# A nanobody against a GreA/GreB C-terminal domain protein

The target is a transcription elongation factor GreA/GreB C-terminal domain-containing protein from Candidatus Omnitrophota.

Target sequence: MCIIKKSDYRRIKELIIGYEAGSFPDRQTKKRILFLKEKLNKAKKVDDASLGLVDIVYLNSAVRFKNISTAEEKEYLFVIPKIECKELGRVSVLSNLGIALLGHKKGDTVEVKEFDGSKYSVQILKIQPTSELWIKRLEQYI

Starting nanobody, numbered sequentially along the chain: QVQLQESGGGLVQAGGSLRLSCAASGSISSIDGMGWYRQAPGKQREFVAISFGGSRLYAGSVKGRFTISRDNAKNTVYLQMNSLEPEDTAVYYCNVIKEDVDYWGQGTQVTVSA

Predicted structure:
């Protein structure tokens, strides 16, 4: 069962509404949004203050994880789409990986499904906050 | 708790260059970002550039003309300003992000004459 902060729930709902109201997303994006909506509906929504003892993936967290098959480790900051730059280690929370990891705990093994039917598993190794001031500057000036 | 010492401002003709410096002292552990803002007379303070971790971010108006660099051993941030224009005239303020709090310097005047 996934756990989502109420602030993240609200922010991600706003992103989804923006996509649906603005332009028609392609079929792959529409599938991701439907999956994310189902995940949000099933997730336990908690007050942000309640998370002091639970180490979960949340919006604007830096997550280190390991691909189980390749043993490759990566660290990404999971962000809103506007400031995504995979080359600089920022990945959209609305990507296949971002949607799969959101609300999972440190130590969880999570399956990621790609649109071509391929899948892989990752294990969450570490979750860290990042500076809200930095995030705000990225959002304001990119 | 963090003290910021700016230097390098002055008067320069359009097309010229200046290099600003800002040294941080005092409680300097956990400094994440160092950067620059500026404020022209009668205008709001505006973002110029920041170095945060290994990343750099520039305002669109200075991209390609200004370069931010940082010496972590000296806790010092630099702003190399090339191809200066009269609209770059402002008080330039050092900015530090430490533990998700902004700290500000006193400012240094940059004046670019036509």
């Amino acid at each position: 069962m996934c756990i989502i902060k109420k602030s993240d729930y609200r922010r991600i709902k706003e992103l989804i509404i923006g996509y649906e109201a603005g332009s028609f997303p392609d079929r792959q994006t529409k599938k991701r949004i439907l999956f994310l909506k189902e995940k949000l509906n099933k997730a336990k929504k908690v007050d942000d203050a309640s998370l002091g003892l639970v180490d979960i993936v949340y919006l604007n967290s830096a997550v280190r994880f390991k691909n189980i098959s390749t043993a490759e480790e990566k660290e990404y900051l999971f962000v809103i789409p506007k400031i995504e730059c995979k080359e600089l280690g920022r990945v959209s929370v609305l990507s296949n990986l971002g949607i799969a990891l959101l609300g999972h705990k440190k130590g969880d093994t999570v399956e990621v499904k790609e649109f071509d039917g391929s899948k892989y598993s990752v294990q969450i190794l570490k979750i860290q906050p990042t500076s809200e001031l930095w995030i705000k500057r990225l959002e304001q000036y990119i | 708790q963090v003290q910021l010492q700016e230097s390098g401002g002055g008067l320069v003709q359009a097309g010229g260059s200046l290099r600003l410096s800002c040294a941080a002292s005092g409680s300097i552990s956990s400094i994440d970002g160092m950067g620059w803002y500026r404020q022209a007379p009668g205008k709001q303070r505006e973002f110029v550039a920041i170095s945060f971790g290994g990343s750099r971010l520039y305002a669109g108006s200075v991209k390609g003309r200004f370069t931010i660099s940082r010496d972590n051993a000296k806790n010092t941030v630099y702003l190399q300003m090339n191809s200066l224009e009269p609209e770059d005239t402002a008080v330039y303020y050092c900015n530090v992000i430490k533990e998700d709090v902004d700290y500000w310097g006193q400012g240094t005047q940059v004046t670019v004459s036509a």

All structures and effects here come from comparing computed models, and none has been measured.

## The CDR loops and the target helix

Round 1 applies p.Ile97Val and p.Asp102Val to the starting design, our template. The pair is predicted to destabilize the complex severely. In the template, both CDR3 residues rest against target Leu133, while Ile97 also touches target Arg137 and Asp102 forms a salt bridge with it. Valine shortens the first side chain and removes the charge of the second. The variant has no reliable pose, and either change could be responsible.

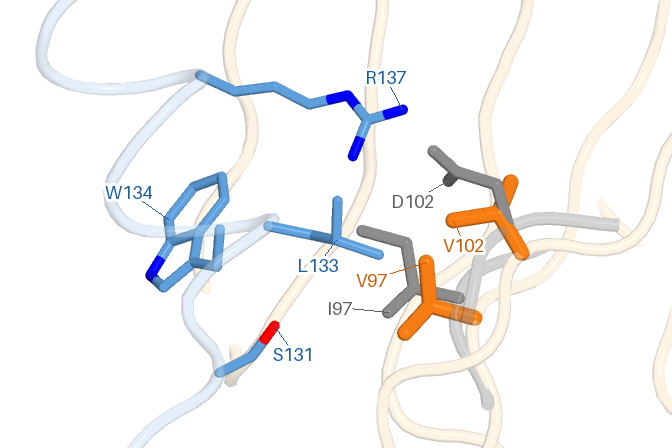
Replacements p.Ile97Val and p.Asp102Val overlaid on the template pose near target Leu133 and Arg137, with old side chains gray, new ones orange and target residues blue. Throughout, dashed lines are the polar contacts of just the one model drawn; the text counts only contacts that most of the models share.

Round 2 introduces p.Gly53Tyr, and predicted binding drops sharply. This CDR2 glycine has no consistent contact with the target, and the variant cannot be placed with confidence. Lost contacts do not explain the result, but this version of the loop may accommodate a large ring poorly.

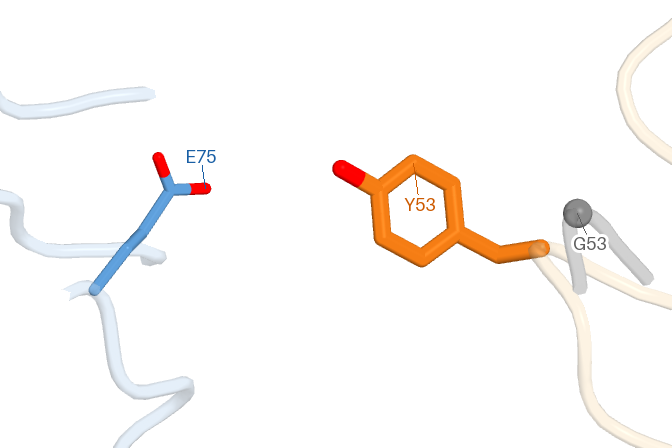
Replacement p.Gly53Tyr overlaid on the template pose near target Glu75.

Round 3 combines p.Leu57Ile and p.Asn95Gly, and the binding prediction is much weaker than the template's. Binder Leu57 lies against target Trp134, Arg137, Leu138, Tyr141 and Ile142, while binder Asn95 hydrogen-bonds to Arg137. Isoleucine branches closer to the backbone than leucine, and glycine has no side chain to make that bond. No dependable pose emerges, and the two effects cannot be separated.

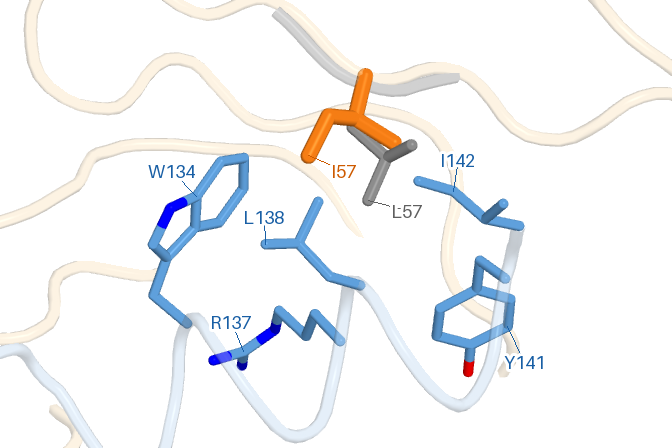
Replacement p.Leu57Ile overlaid on the template pose beside target Trp134, Leu138 and Tyr141.

For round 4, let's talk about p.Ser55Arg. It is predicted to hurt binding badly. The binder's small serine sits against target Trp134, whereas the variant finds no convincing position. A long, charged side chain may simply need more room than this spot offers.

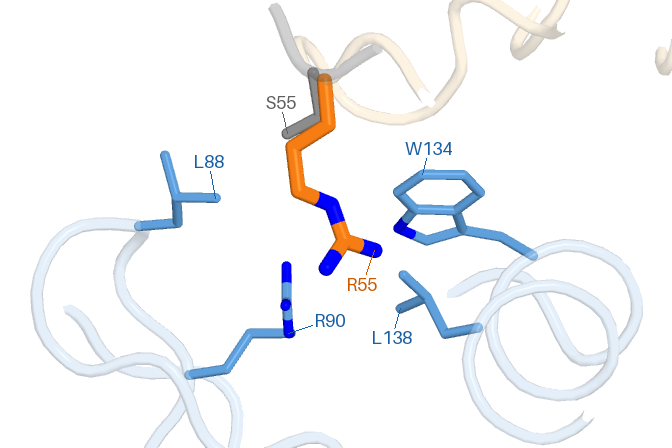
Replacement p.Ser55Arg overlaid on the template pose near target Leu88, Arg90 and Trp134.

Round 5 compares p.Asn95Phe with the template, and the computed outcome is strongly negative for binding. Phenylalanine cannot accept the hydrogen bond that binder Asn95 receives from target Arg137, and the pose becomes uncertain. Glycine lacks that ability too, so a polar partner for the arginine plausibly matters here.

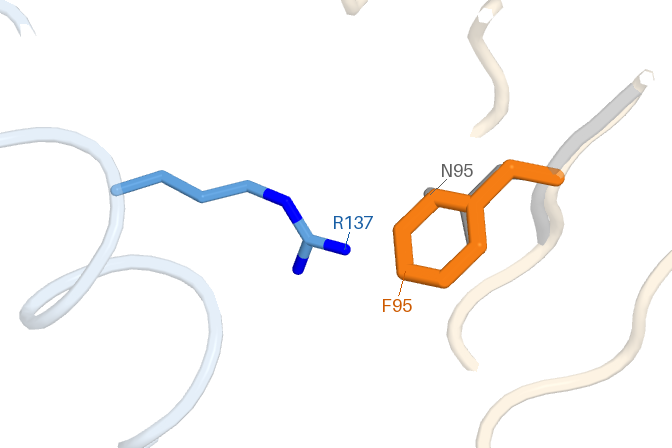
Replacement p.Asn95Phe overlaid on the template pose beside target Arg137.

In round 6, p.Leu57Pro greatly destabilizes the modelled complex, leaving no trustworthy pose. Proline cannot match leucine's reach across the target patch around Leu138 and Tyr141, and it also constrains the backbone. Both variants altered at position 57 fit the idea that leucine's particular shape suits this surface.

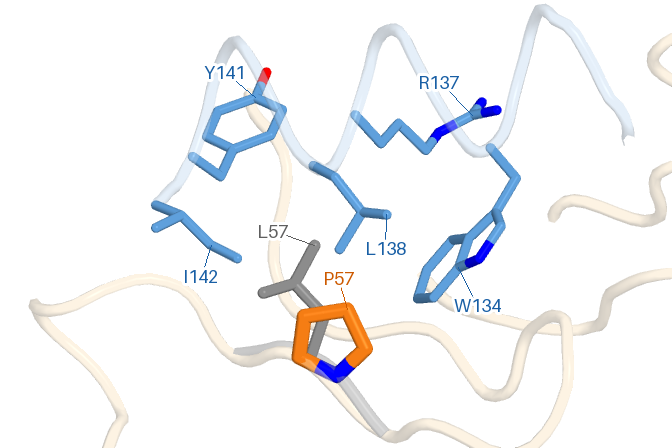
Replacement p.Leu57Pro overlaid on the template pose beside target Trp134, Leu138, Tyr141 and Ile142.

Given p.Phe52Met in round 7, expected binding falls steeply. Binder Phe52 lies against target Ser131 and Trp134, but the methionine variant has no well-defined placement. In this template, a flexible chain may support the contact less well than a rigid ring.

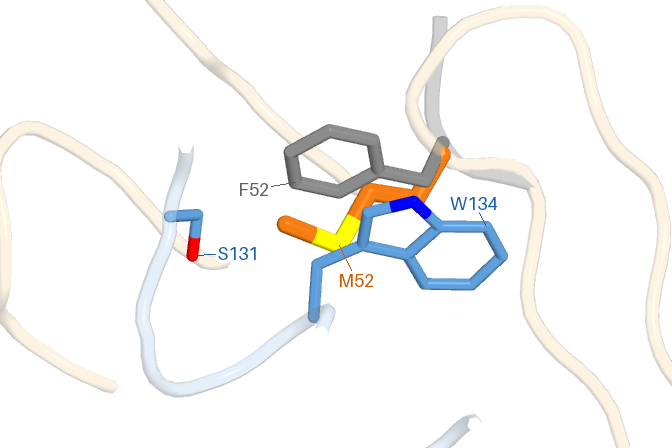
Replacement p.Phe52Met overlaid on the template pose beside target Ser131 and Trp134.

Round 8 makes p.Ser55Ile, and the computed call is for greatly weakened binding. Again the pose is unresolved. Charged arginine and nonpolar isoleucine fare alike, which suggests that the trouble beside target Trp134 is added bulk or the loss of serine's hydroxyl.

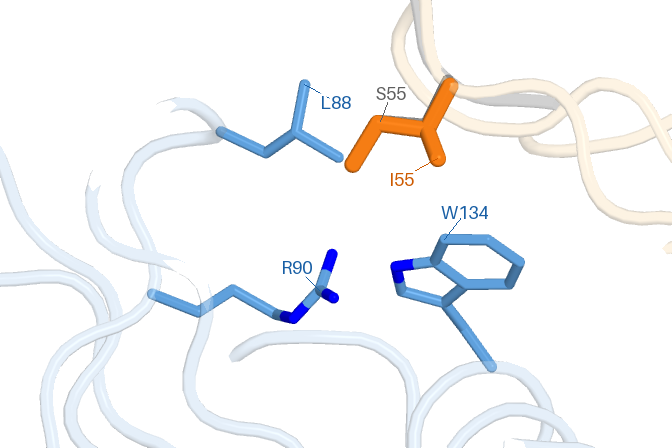
Replacement p.Ser55Ile overlaid on the template pose near target Leu88, Arg90 and Trp134.

Round 9 brings us to p.Val101Phe, which does substantial harm to predicted binding. Binder Val101 only grazes target Leu133, and the larger ring yields no credible pose. So faint a starting contact does not explain so large an effect.

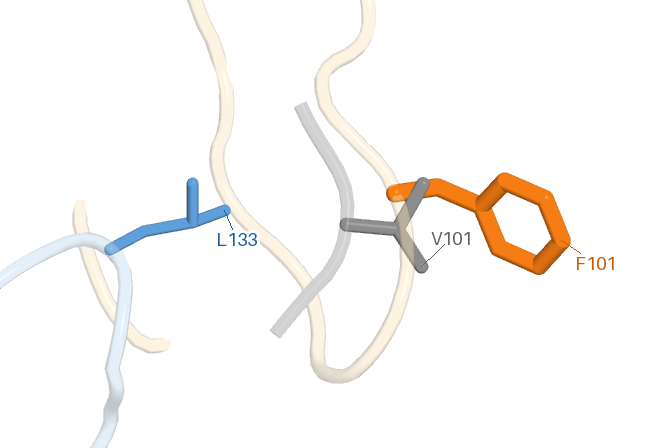
Replacement p.Val101Phe overlaid on the template pose near target Leu133.

Round 10 sets p.Ile50Arg against the template, with a heavily negative computed outcome. Binder Ile50 nestles against target Trp134 and Arg137. The variant cannot be positioned reliably, perhaps because it trades a compact nonpolar group for a positive charge next to another arginine.

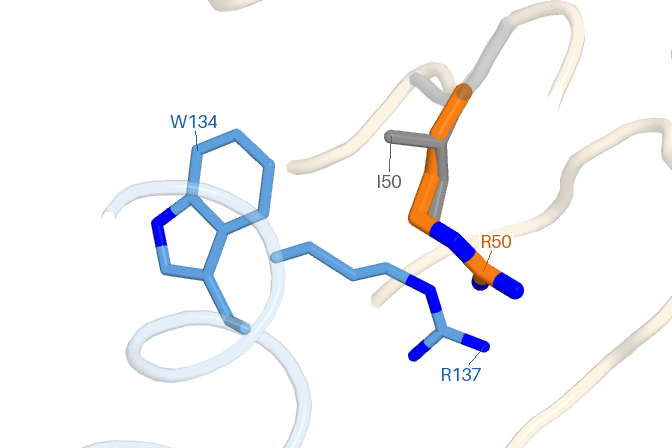
Replacement p.Ile50Arg overlaid on the template pose beside target Trp134 and Arg137.

In round 11, p.Phe52Leu is predicted to make the complex far less stable. Leucine keeps the nonpolar character but loses the flat face that phenylalanine offers target Ser131 and Trp134, and its pose is uncertain. Hydrophobicity alone seems insufficient in this version of the loop.

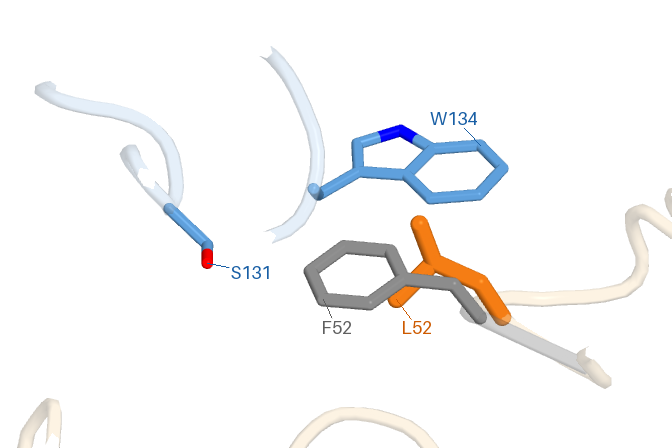
Replacement p.Phe52Leu overlaid on the template pose beside target Ser131 and Trp134.

With p.Phe52Val and p.Asp102Met in round 12, modelled binding drops a long way. Valine shrinks the side chain facing target Trp134, and methionine cannot form the salt bridge to target Arg137. With two changes and no settled pose, we cannot apportion the loss.

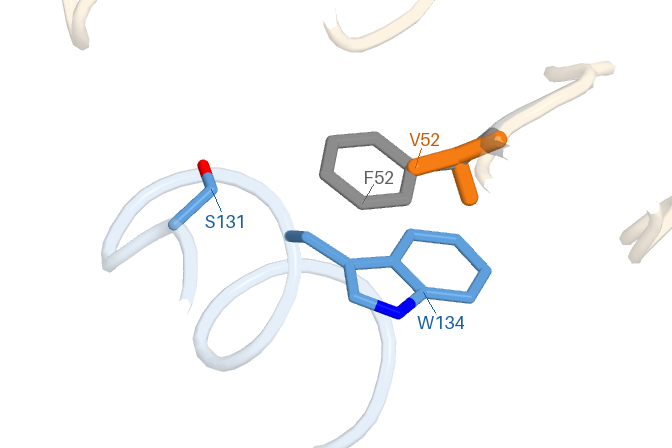
Replacement p.Phe52Val overlaid on the template pose beside target Ser131 and Trp134.

Round 13 pairs p.Ser55Val with p.Leu57Pro, and predicted binding is far weaker than the template's. Both binder positions originally touch target Trp134, and the variant has no dependable placement. Proline was already enough to cause such a loss alone, so we learn little about valine.

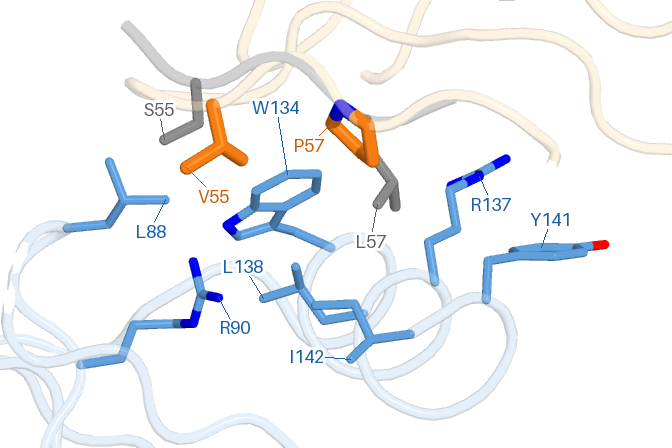
Replacements p.Ser55Val and p.Leu57Pro overlaid on the template pose near target Arg90, Trp134, Leu138 and Tyr141.

For round 14, consider p.Asp100Asn with p.Asp102Glu. Together they are expected to hurt binding severely. Binder Asp100 hydrogen-bonds to target Ser131 and the backbone of Glu132 and Leu133, despite lying near Glu132's like charge. Asparagine would remove that repulsion, and glutamate keeps a charge for target Arg137, yet the pose is unreliable. Exact charge and reach may matter, although neither change is tested alone.

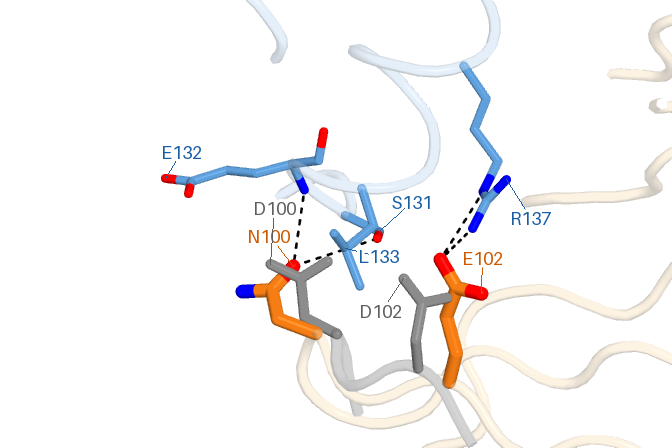
Replacements p.Asp100Asn and p.Asp102Glu with target Ser131, Glu132, Leu133 and Arg137.

## CDR2 and the surface beside the helix

Round 15 compares p.Phe52Tyr plus p.Gly54Ala with the template, and the computed outcome is positive for binding. Tyrosine preserves the ring's contacts with target Ser131 and Trp134. Alanine just brushes target Leu88, where glycine had no steady contact. These small differences hardly explain the gain, and neither replacement can take sole credit. Both carry forward into the new template.

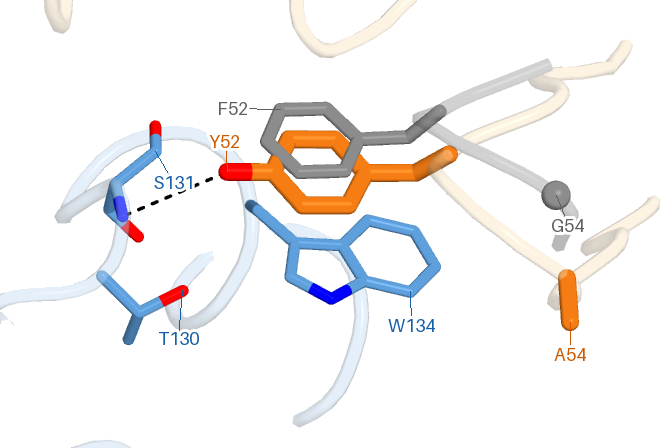
Replacements p.Phe52Tyr and p.Gly54Ala with target Thr130, Ser131 and Trp134.

Round 16 applies p.Gly53Tyr to this template, and it stabilizes the predicted complex. Where glycine made no lasting contact, tyrosine settles against target Ala62, Gln128 and Pro129 and hydrogen-bonds to the Pro129 backbone. The pose also shifts. Binder Tyr37 leaves target Arg137 to hydrogen-bond with Tyr141, and binder Ile50 reaches that same ring. Binder Asp32 gains a hydrogen bond to target Trp134, while binder Ser55 moves off it.

This replacement fared very poorly in round 2, and the two backgrounds differ only at positions 52 and 54. Those neighbors presumably let the loop present the ring productively. Tyr53 joins the template.

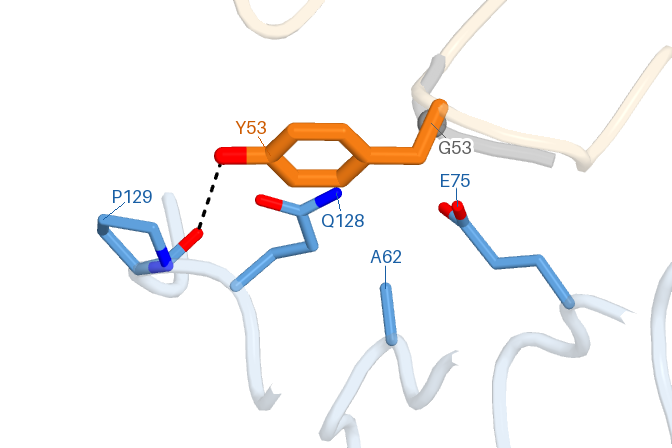
Replacement p.Gly53Tyr with target Ala62, Glu75, Gln128 and Pro129, with the old binder overlaid on the new pose.

Given p.Tyr52Ile in round 17, predicted binding rises. In the shifted pose, binder Tyr52 touches target Leu77, Ser131, Trp134, Ile135 and Leu138 and hydrogen-bonds to the Ser131 backbone. Isoleucine retains only the contacts with Trp134 and Leu138. However, binder Asp32 now hydrogen-bonds to both the side chain and backbone of target Ser131, and the backbone of binder Ala54 bonds to target Glu75.

The smaller side chain may let its neighbors seat better. Methionine, leucine and valine were all tried before Tyr53 and the shift in pose, so the need for a ring at position 52 probably depends on context. Ile52 is kept.

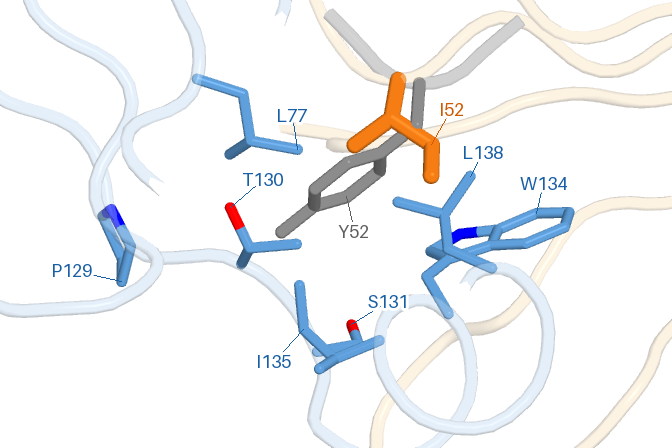
Replacement p.Tyr52Ile with target Leu77, Ser131, Trp134, Ile135 and Leu138.

## The interface as a whole

The best design carries p.Phe52Ile, p.Gly53Tyr and p.Gly54Ala. It is predicted to bind far better than the starting nanobody, and its interface is modelled with confidence.

Final sequence: QVQLQESGGGLVQAGGSLRLSCAASGSISSIDGMGWYRQAPGKQREFVAISIYASRLYAGSVKGRFTISRDNAKNTVYLQMNSLEPEDTAVYYCNVIKEDVDYWGQGTQVTVSA

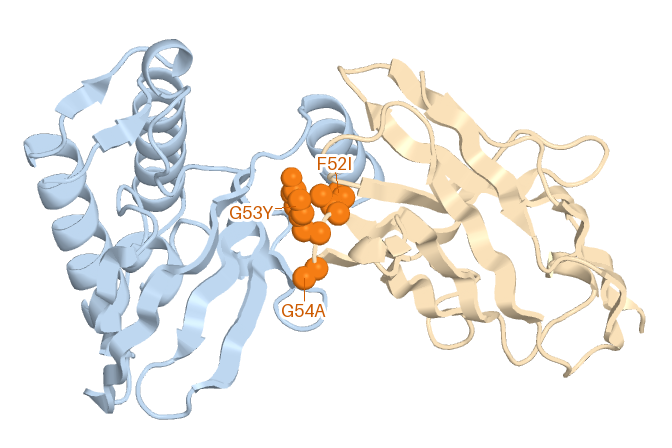
The final complex, with the target pale blue, the binder pale orange and side chains that differ from the start as orange spheres.

The predictions favor nonpolar cover for the target's helical face. Binder Ile50, Ile52 and Ile97 surround target Trp134, and binder Leu57 spans Leu138, Tyr141 and Ile142. Framework residues Phe47 and Tyr37 meet target Tyr141 through packing and a hydrogen bond, respectively.

They also favor well-placed polar partners: binder Asn95 and Asp102 for target Arg137, and binder Asp32 for target Ser131 and Trp134. Beside the helix, a tyrosine at binder position 53 reaches target Pro129, provided its neighbors suit it. Binder Ala54 meets target Glu75, the small, polar Ser55 hydrogen-bonds to Arg90, and binder Arg56 and Tyr58 lie against Leu88.

The models argue against bulk at binder positions 55 and 101, arginine at 50, proline at 57, and removing the polar partners of target Arg137. Those warnings all come from the starting template, and positions 52 and 53 suggest that a replacement is best judged again once its neighbors or the pose have changed.